Side-chain replacements in a nanobody against a Streptomyces SUKH-3 domain-containing protein

Target, a SUKH-3 domain-containing protein: MTGPWRRSREWVDARFTEGGWYPGRDIGEAALARLAGPMTAAYREDGRYGMELFPAAAAFLREHAEVALRLGARPSDRLVFSPHLVHRSAAAAAAELARGLGRRVFTIGYDADEGAVFYIDEDGRFFYEFWEELHFVGGDKYEAFGGPVFGGPDAEDFYTAAPAPR

Starting nanobody: QVQLVESGGGLVQPGGSLRLSCAASGFIFKIVYMGWYRQAPGKQRELVARFSSRGSTKYADSVKGRFTISGDNAKNTVYLQMNSLKPEDTAVYYCNARVFDESSEVVFEDYWGQGTQVTVSS

A model of the two together, with the target as the first chain:
Amino acid sequence: MTGPWRRSREWVDARFTEGGWYPGRDIGEAALARLAGPMTAAYREDGRYGMELFPAAAAFLREHAEVALRLGARPSDRLVFSPHLVHRSAAAAAAELARGLGRRVFTIGYDADEGAVFYIDEDGRFFYEFWEELHFVGGDKYEAFGGPVFGGPDAEDFYTAAPAPR
Amino acid sequence: QVQLVESGGGLVQPGGSLRLSCAASGFIFKIVYMGWYRQAPGKQRELVARFSSRGSTKYADSVKGRFTISGDNAKNTVYLQMNSLKPEDTAVYYCNARVFDESSEVVFEDYWGQGTQVTVSS
């Protein structure tokens, strides 16, 4: 009997390590400001969603910013945690997502191949937006990046299987 | 600089058909998706159909079953076959493309064509 399959924490850590992560990584306050600042400025400029960097997003980005995850066999199948590189294209989508969720979200990166944009909410849950559809990825780093969204050919549409966000 | 050029619009009677084309030109690293939006006078621009570089498609409910989007990735071109046209389909149709470029200051840019008029009237 298999429910939603999930990779081990060790597997996830290895994928993150390939991408430049290491335990205890902290890019520091100046680098965090450089990487998150353009995104907060874009939210403010959009006018619908003036969002400051909240603790869950700050903690994630301090540890993981600029890490690149290989998501599949093709080199282009990768997720890059560089919110400063998507700021102009992400602000309006983030506003709509936050309204639909009823909670704050922050842009954390993008899928280099399909152009999906990734978000974290104030409870540390992960989402992506693709073609104006919201998809829940996981409730923490390990559920998200070791779970079926990034899995093999049996991956289900996790949005229909996940609890509605609230 | 990327430019999108639409063609194929025109005047057609209800029940008729048209085929729109949009070709992207210029220096292009990778098109992530292309699609069609439309805007009728006094209305908001709305998605009609989208085609991803991997061949996935999405349609507005109002056109599903009547319109078909397809693409030729080798030519950076997308097509919209519009069948069973209705007066409600009258609008300016805009081509859109999202381009990915890792060498750019931001990695995604959206480009828009100038639009092509589709008029459905008896």

The target site combines strand residues Tyr110, Asp111, Gly115 and Phe130 with loop residues Arg74, Asp77, His84 to Arg88, Ala112 to Glu114, Trp131 and Glu132. The nanobody's CDR1 and CDR2 face the acidic residues and Trp131, while CDR3 lies along Leu85 to Arg88 and Tyr110. Numbering is sequential along each chain, rather than by an antibody scheme. All structures and binding effects here are computed, not measured. Each trial modifies the running best, initially the starting nanobody.

Trial 1. R54V/S56V ranks far lower. In CDR2, Arg54 forms salt bridges with target Asp77, Asp113 and Glu114, and Ser56 rests against target Trp131. The variant cannot be placed reliably, but valine cannot pair with carboxylates, a plausible cost in this acidic patch.

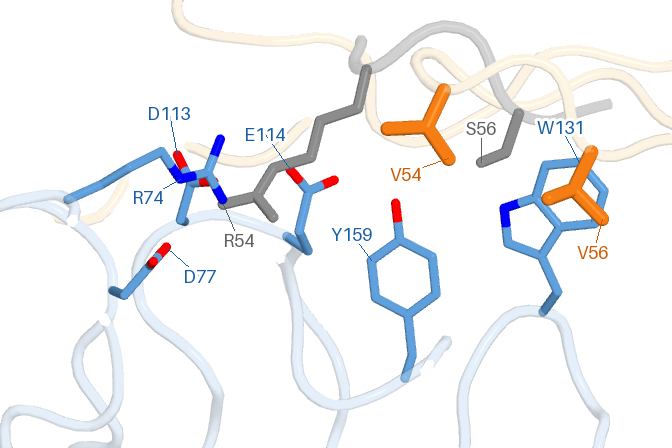
R54V/S56V near target Asp77, Asp113, Glu114 and Trp131, with old side chains gray, new ones orange and target residues blue. The close-ups each come from a single predicted structure, whose polar contacts are dashed; only those that persist from model to model count as bonds in the text.

Trial 2. With K30N/E109L, predicted binding is greatly reduced. Lys30 in CDR1 pairs with target Asp113, and Glu109 in CDR3 with target Arg88. Both replacements remove a complementary charge, although the modelled complex is too uncertain to show which matters more.

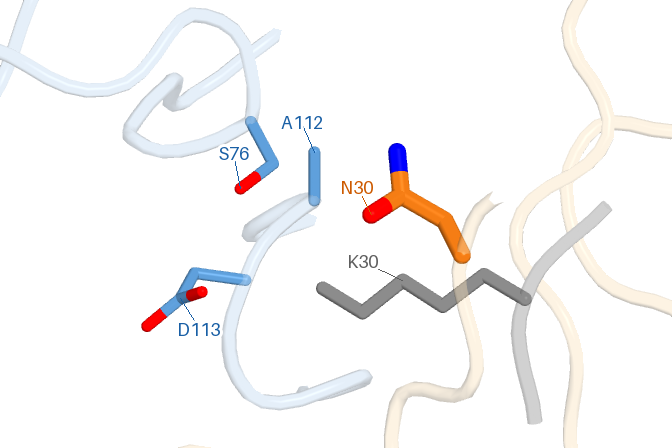
K30N beside target Ala112 and Asp113.

Trial 3. S56N/S104L ranks higher and becomes the running best. Asn56 keeps the contact with target Trp131 and adds a hydrogen bond to target Glu114, which its longer amide side chain may reach more easily. Position 104 in CDR3 has no persistent contact before or after. The new bond is a plausible explanation, but neither replacement is tested alone.

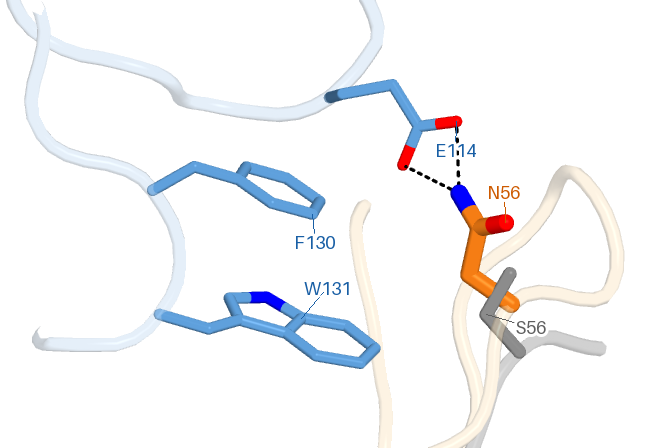
S56N among target Glu114, Phe130 and Trp131.

Trial 4. Predicted affinity is lower with V32T/F100L. In CDR1, position 32 trades contact with target Glu114 for Gly115. Leu100 in CDR3 still meets target Tyr110 and Ala112, but without an aromatic ring. Nanobody Arg54 exchanges target Asp77 for Asp111, and nanobody Lys58 loses its hydrogen bond to the target Trp131 backbone, so the cost may be spread across the interface.

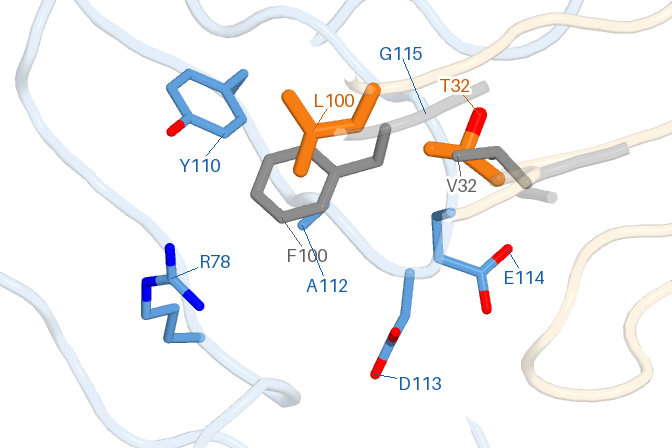
V32T/F100L near target Tyr110, Ala112, Glu114 and Gly115.

Trial 5. R50K/E109D ranks lower, although both charges are preserved. Lys50 in CDR2 stays against target Trp131 but loses arginine's salt bridge to Glu132. Asp109 gives up target Arg88 and only grazes His87. Reach and geometry therefore appear to matter as well as charge.

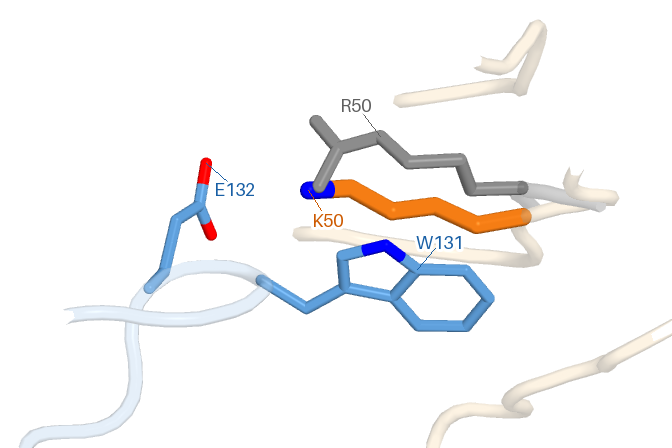
R50K beside target Trp131 and Glu132.

Trial 6. R50N/F108G reduces predicted binding. Asn50 retains target Trp131 but not the Glu132 salt bridge, while glycine removes the CDR3 ring that lay against target Val86, Tyr110 and Gly115. The nanobody shifts, and its framework Arg45 pairs with target Glu132 instead, evidently without making up the losses.

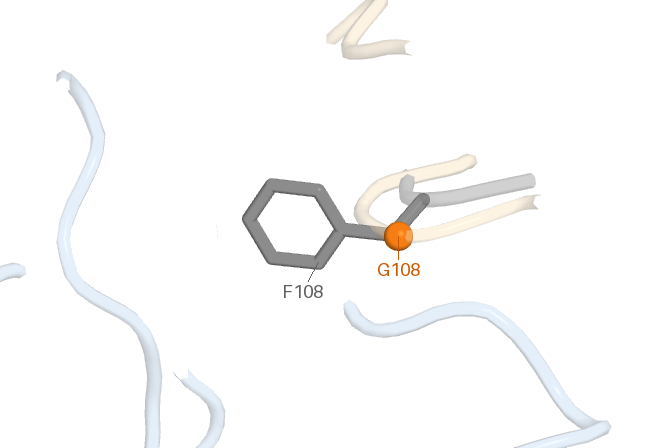
F108G, with the two nanobodies superposed and no target residue close enough to draw.

Trial 7. V32H/V106T ranks much lower. Val32 adjoins target Glu114, and Val106 in CDR3 nestles against target Leu85, His87 and Arg88. No dependable binding geometry emerges; histidine may crowd the first site, or threonine's hydroxyl may weaken nonpolar contact at the second.

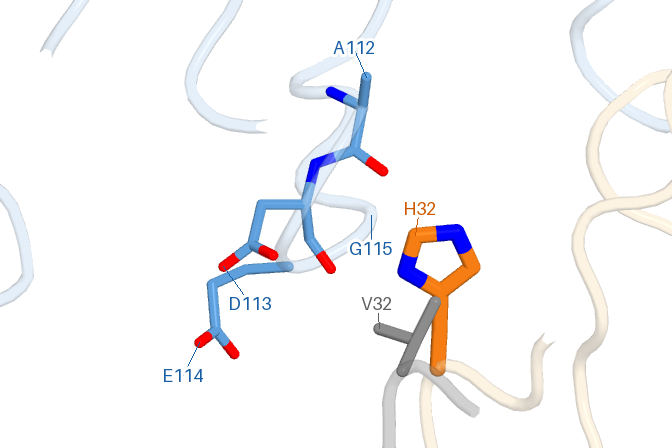
V32H beside target Ala112 to Gly115.

Trial 8. For V32I/Y33R, predicted affinity is far lower. Isoleucine adds bulk beside target Glu114, and arginine replaces the CDR1 tyrosine that leans on target Trp131. Crowding and loss of aromatic contact are both possible causes, but the variant's placement is unresolved.

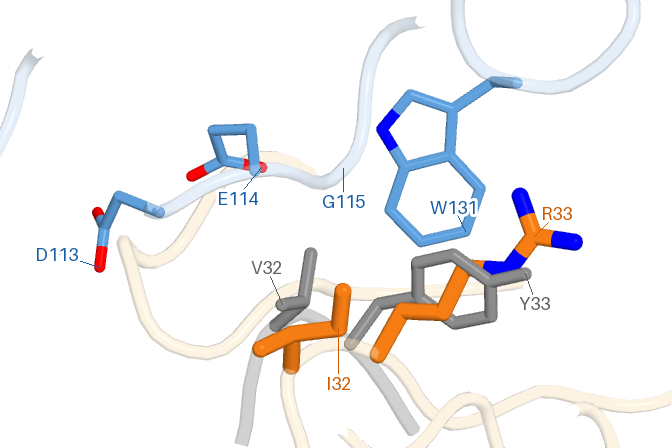
V32I/Y33R near target Glu114 and Trp131.

Trial 9. N56G/E109M sharply reduces predicted binding. Gly56 loses the hydrogen bond to target Glu114 and most contact with Trp131. Uncharged Met109 finds no lasting partner in place of target Arg88, and nanobody Phe108 leaves target Val86. Both CDR2 and CDR3 thus seem to lose their grip.

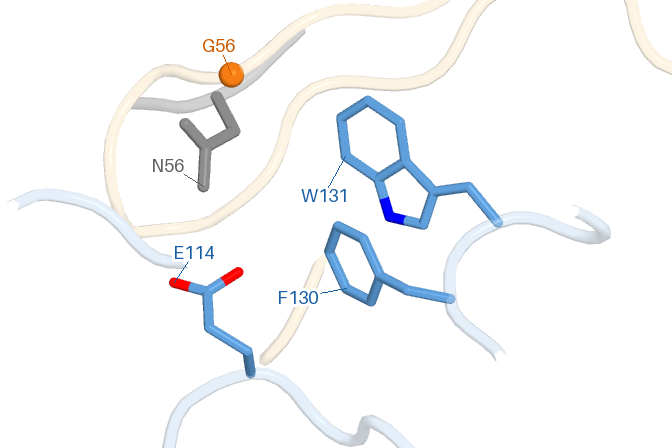
N56G among target Glu114, Phe130 and Trp131.

Trial 10. R54D/V106I ranks far lower, with no trustworthy model of the complex. Aspartate puts a negative charge where Arg54 paired with target Asp77 and Asp113, so repulsion is likely. The larger Ile106 may also fit poorly against target Leu85, His87 and Arg88.

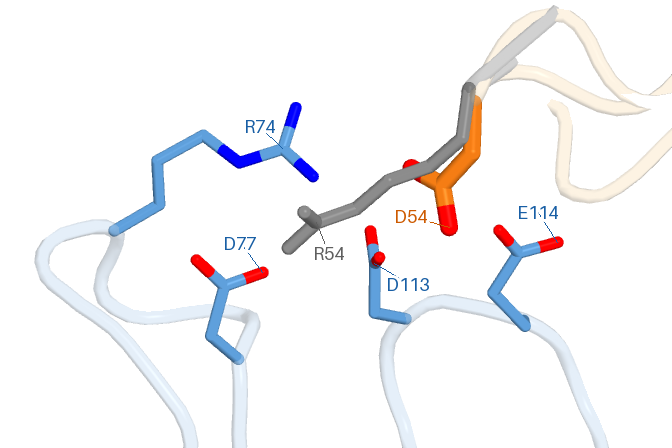
R54D, superposed on the earlier complex, near target Arg74, Asp77, Asp113 and Glu114.

Trial 11. F29P/E105P improves predicted binding, and both prolines are carried forward. Position 29 in CDR1 has no stable contact either way, and Pro105 in CDR3 only brushes target His84 and Leu85. Nanobody Val107 gains contact with target His84, while Arg54 swaps its salt bridge with target Asp113 for one with Asp157. Proline may steady the loops, since the replaced residues' own contacts explain little.

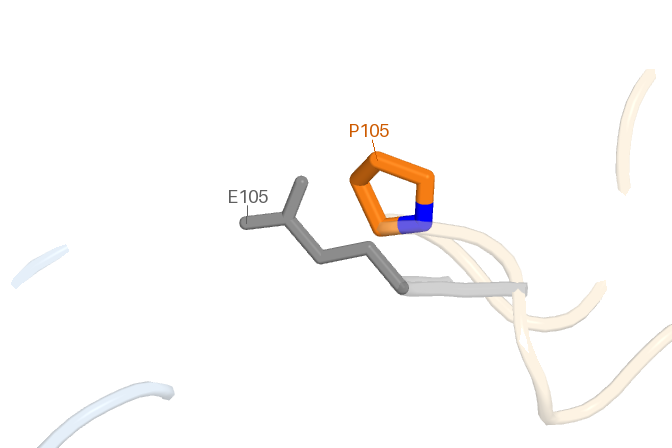
E105P, with the two nanobodies superposed and no target residue close enough to draw.

Trial 12. V32T/V107L leaves predicted binding essentially unchanged, and the running best stays. Thr32 hydrogen-bonds to the backbone of target Ala112. Leu107 in CDR3 keeps valine's contacts with target His84, Val86 and Tyr110 and its backbone hydrogen bond to Leu85, but loses the one to Val86. Gains and losses may cancel.

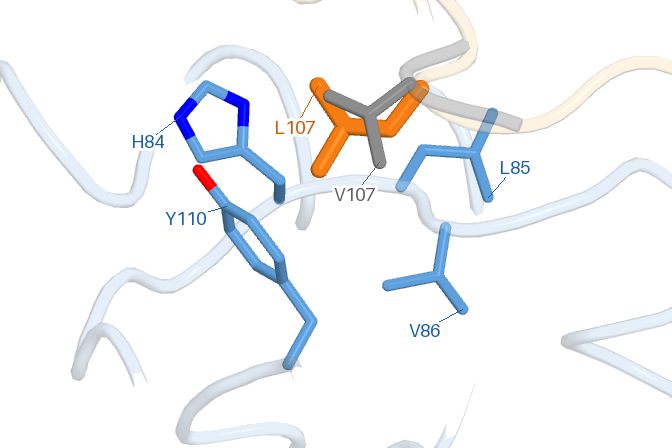
V107L against target His84, Leu85, Val86 and Tyr110.

Trial 13. Predicted affinity is higher with S53W/V107L, the new running best. Ser53 in CDR2 only skims target Asp113, and Trp53 has no consistent contact. Leu107 lies against target His84 and Tyr110, this time keeping backbone hydrogen bonds to both Leu85 and Val86. Nanobody Arg54 regains its salt bridge with target Asp113. Tryptophan may influence the neighboring arginine, but the contacts do not settle which replacement helps.

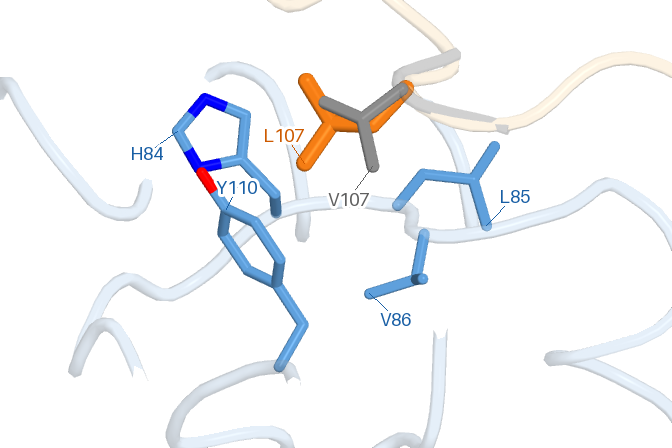
V107L beside target His84, Leu85, Val86 and Tyr110.

Trial 14. S52I/P105G ranks much lower. Ser52 in CDR2 hydrogen-bonds to target Glu114 beside Trp131, which the bulkier, nonpolar isoleucine side chain cannot do. Glycine at 105, near target Leu85, may loosen CDR3. Neither explanation can be checked, because the variant's position on the target is uncertain.

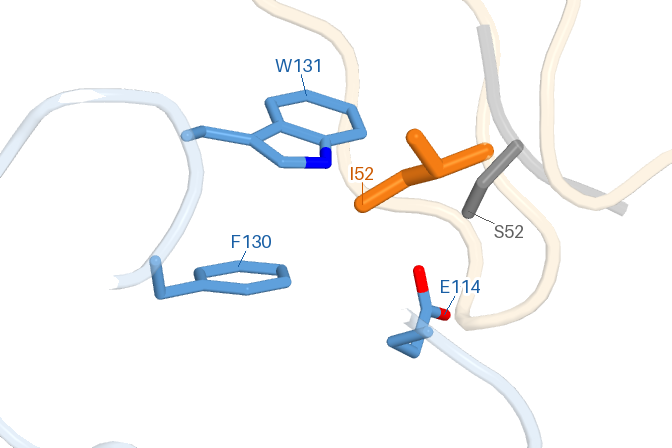
S52I, superposed on the earlier complex, near target Glu114, Phe130 and Trp131.

Trial 15. Predicted binding is greatly reduced by K30Y/S52D. Tyr30 makes only glancing contact with target Asp113, where lysine formed a salt bridge. Asp52 stays against target Trp131 but loses the hydrogen bond to Glu114. Both replacements make the nanobody more negative opposite an acidic loop, which is probably unfavorable.

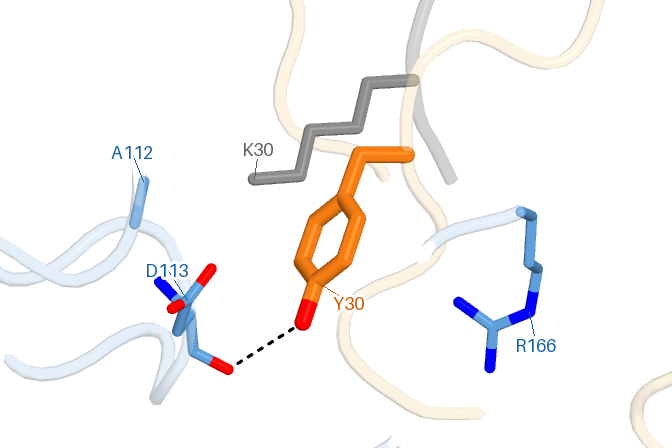
K30Y near target Ala112, Asp113 and Arg166.

Trial 16. Y33K/F108S gives far lower predicted affinity. Lys33 still reaches target Trp131. Ser108 keeps the backbone pairing with target Val86 and adds a side-chain hydrogen bond there, but loses the ring's contacts with Val86, Ala112, Glu114 and Gly115. Polar side chains appear to be poor substitutes for one or both rings.

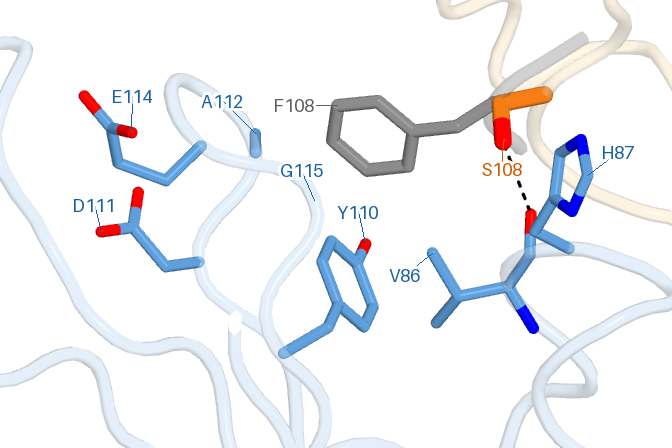
F108S among target Val86, Tyr110, Ala112, Glu114 and Gly115.

Trial 17. Y33F/R50Y ranks far lower. Phe33 remains against target Trp131, and Tyr50 contacts both Phe130 and Trp131, but the salt bridge to target Glu132 disappears. Nanobody Lys58 also loses Glu132, and Ser52 and Asn56 lose Trp131. The added ring may disrupt CDR2, though the missing hydroxyl at 33 could contribute.

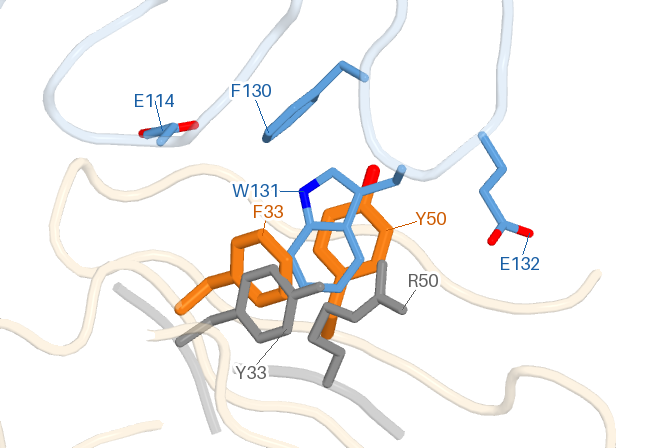
Y33F/R50Y near target Phe130, Trp131 and Glu132.

The overall best design comes from trial 13 and carries F29P/S53W/S56N/S104L/E105P/V107L. It ranks far higher than the start, and its interface is predicted with confidence.

Final nanobody: QVQLVESGGGLVQPGGSLRLSCAASGFIPKIVYMGWYRQAPGKQRELVARFSWRGNTKYADSVKGRFTISGDNAKNTVYLQMNSLKPEDTAVYYCNARVFDESLPVLFEDYWGQGTQVTVSS

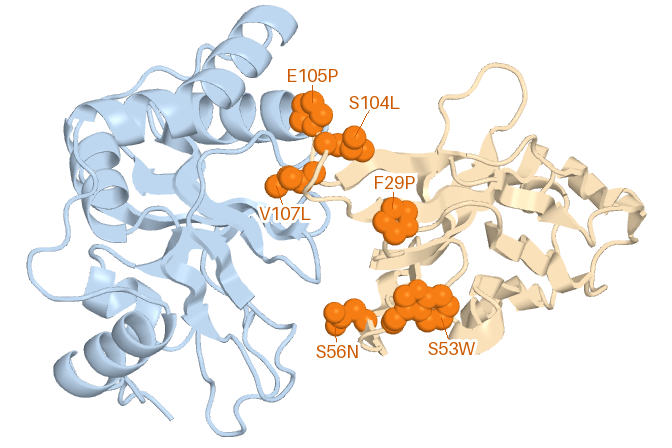
The final complex, with the target pale blue, the nanobody pale orange and side chains that differ from the start as orange spheres.

Because every trial pairs two replacements, preferences at single positions are inferences. The predictions favor long, charged nanobody side chains opposite the target's charges: Lys30 at Asp113, Arg54 at Asp77, Asp113 and Glu114, Arg50 and Lys58 at Glu132, and Glu109 at Arg88. Around target Trp131 they favor nanobody Tyr33, together with the small, neutral hydrogen-bond donors Ser52 and Asn56, which also engage target Glu114.

In CDR3, they favor nonpolar Val106, Leu107 and Phe108 along target His84 to Arg88, with backbone pairing to Leu85 and Val86, and Phe100 against target Tyr110. Prolines at nanobody positions 29 and 105, Trp53 and Leu104 accompany predicted gains with little direct contact. The changes to avoid, according to the predictions, are removing, shortening or reversing the paired charges, stripping the rings at 33 or 108, adding bulk at 32 or 52, and placing acidic residues opposite target Asp113 and Glu114.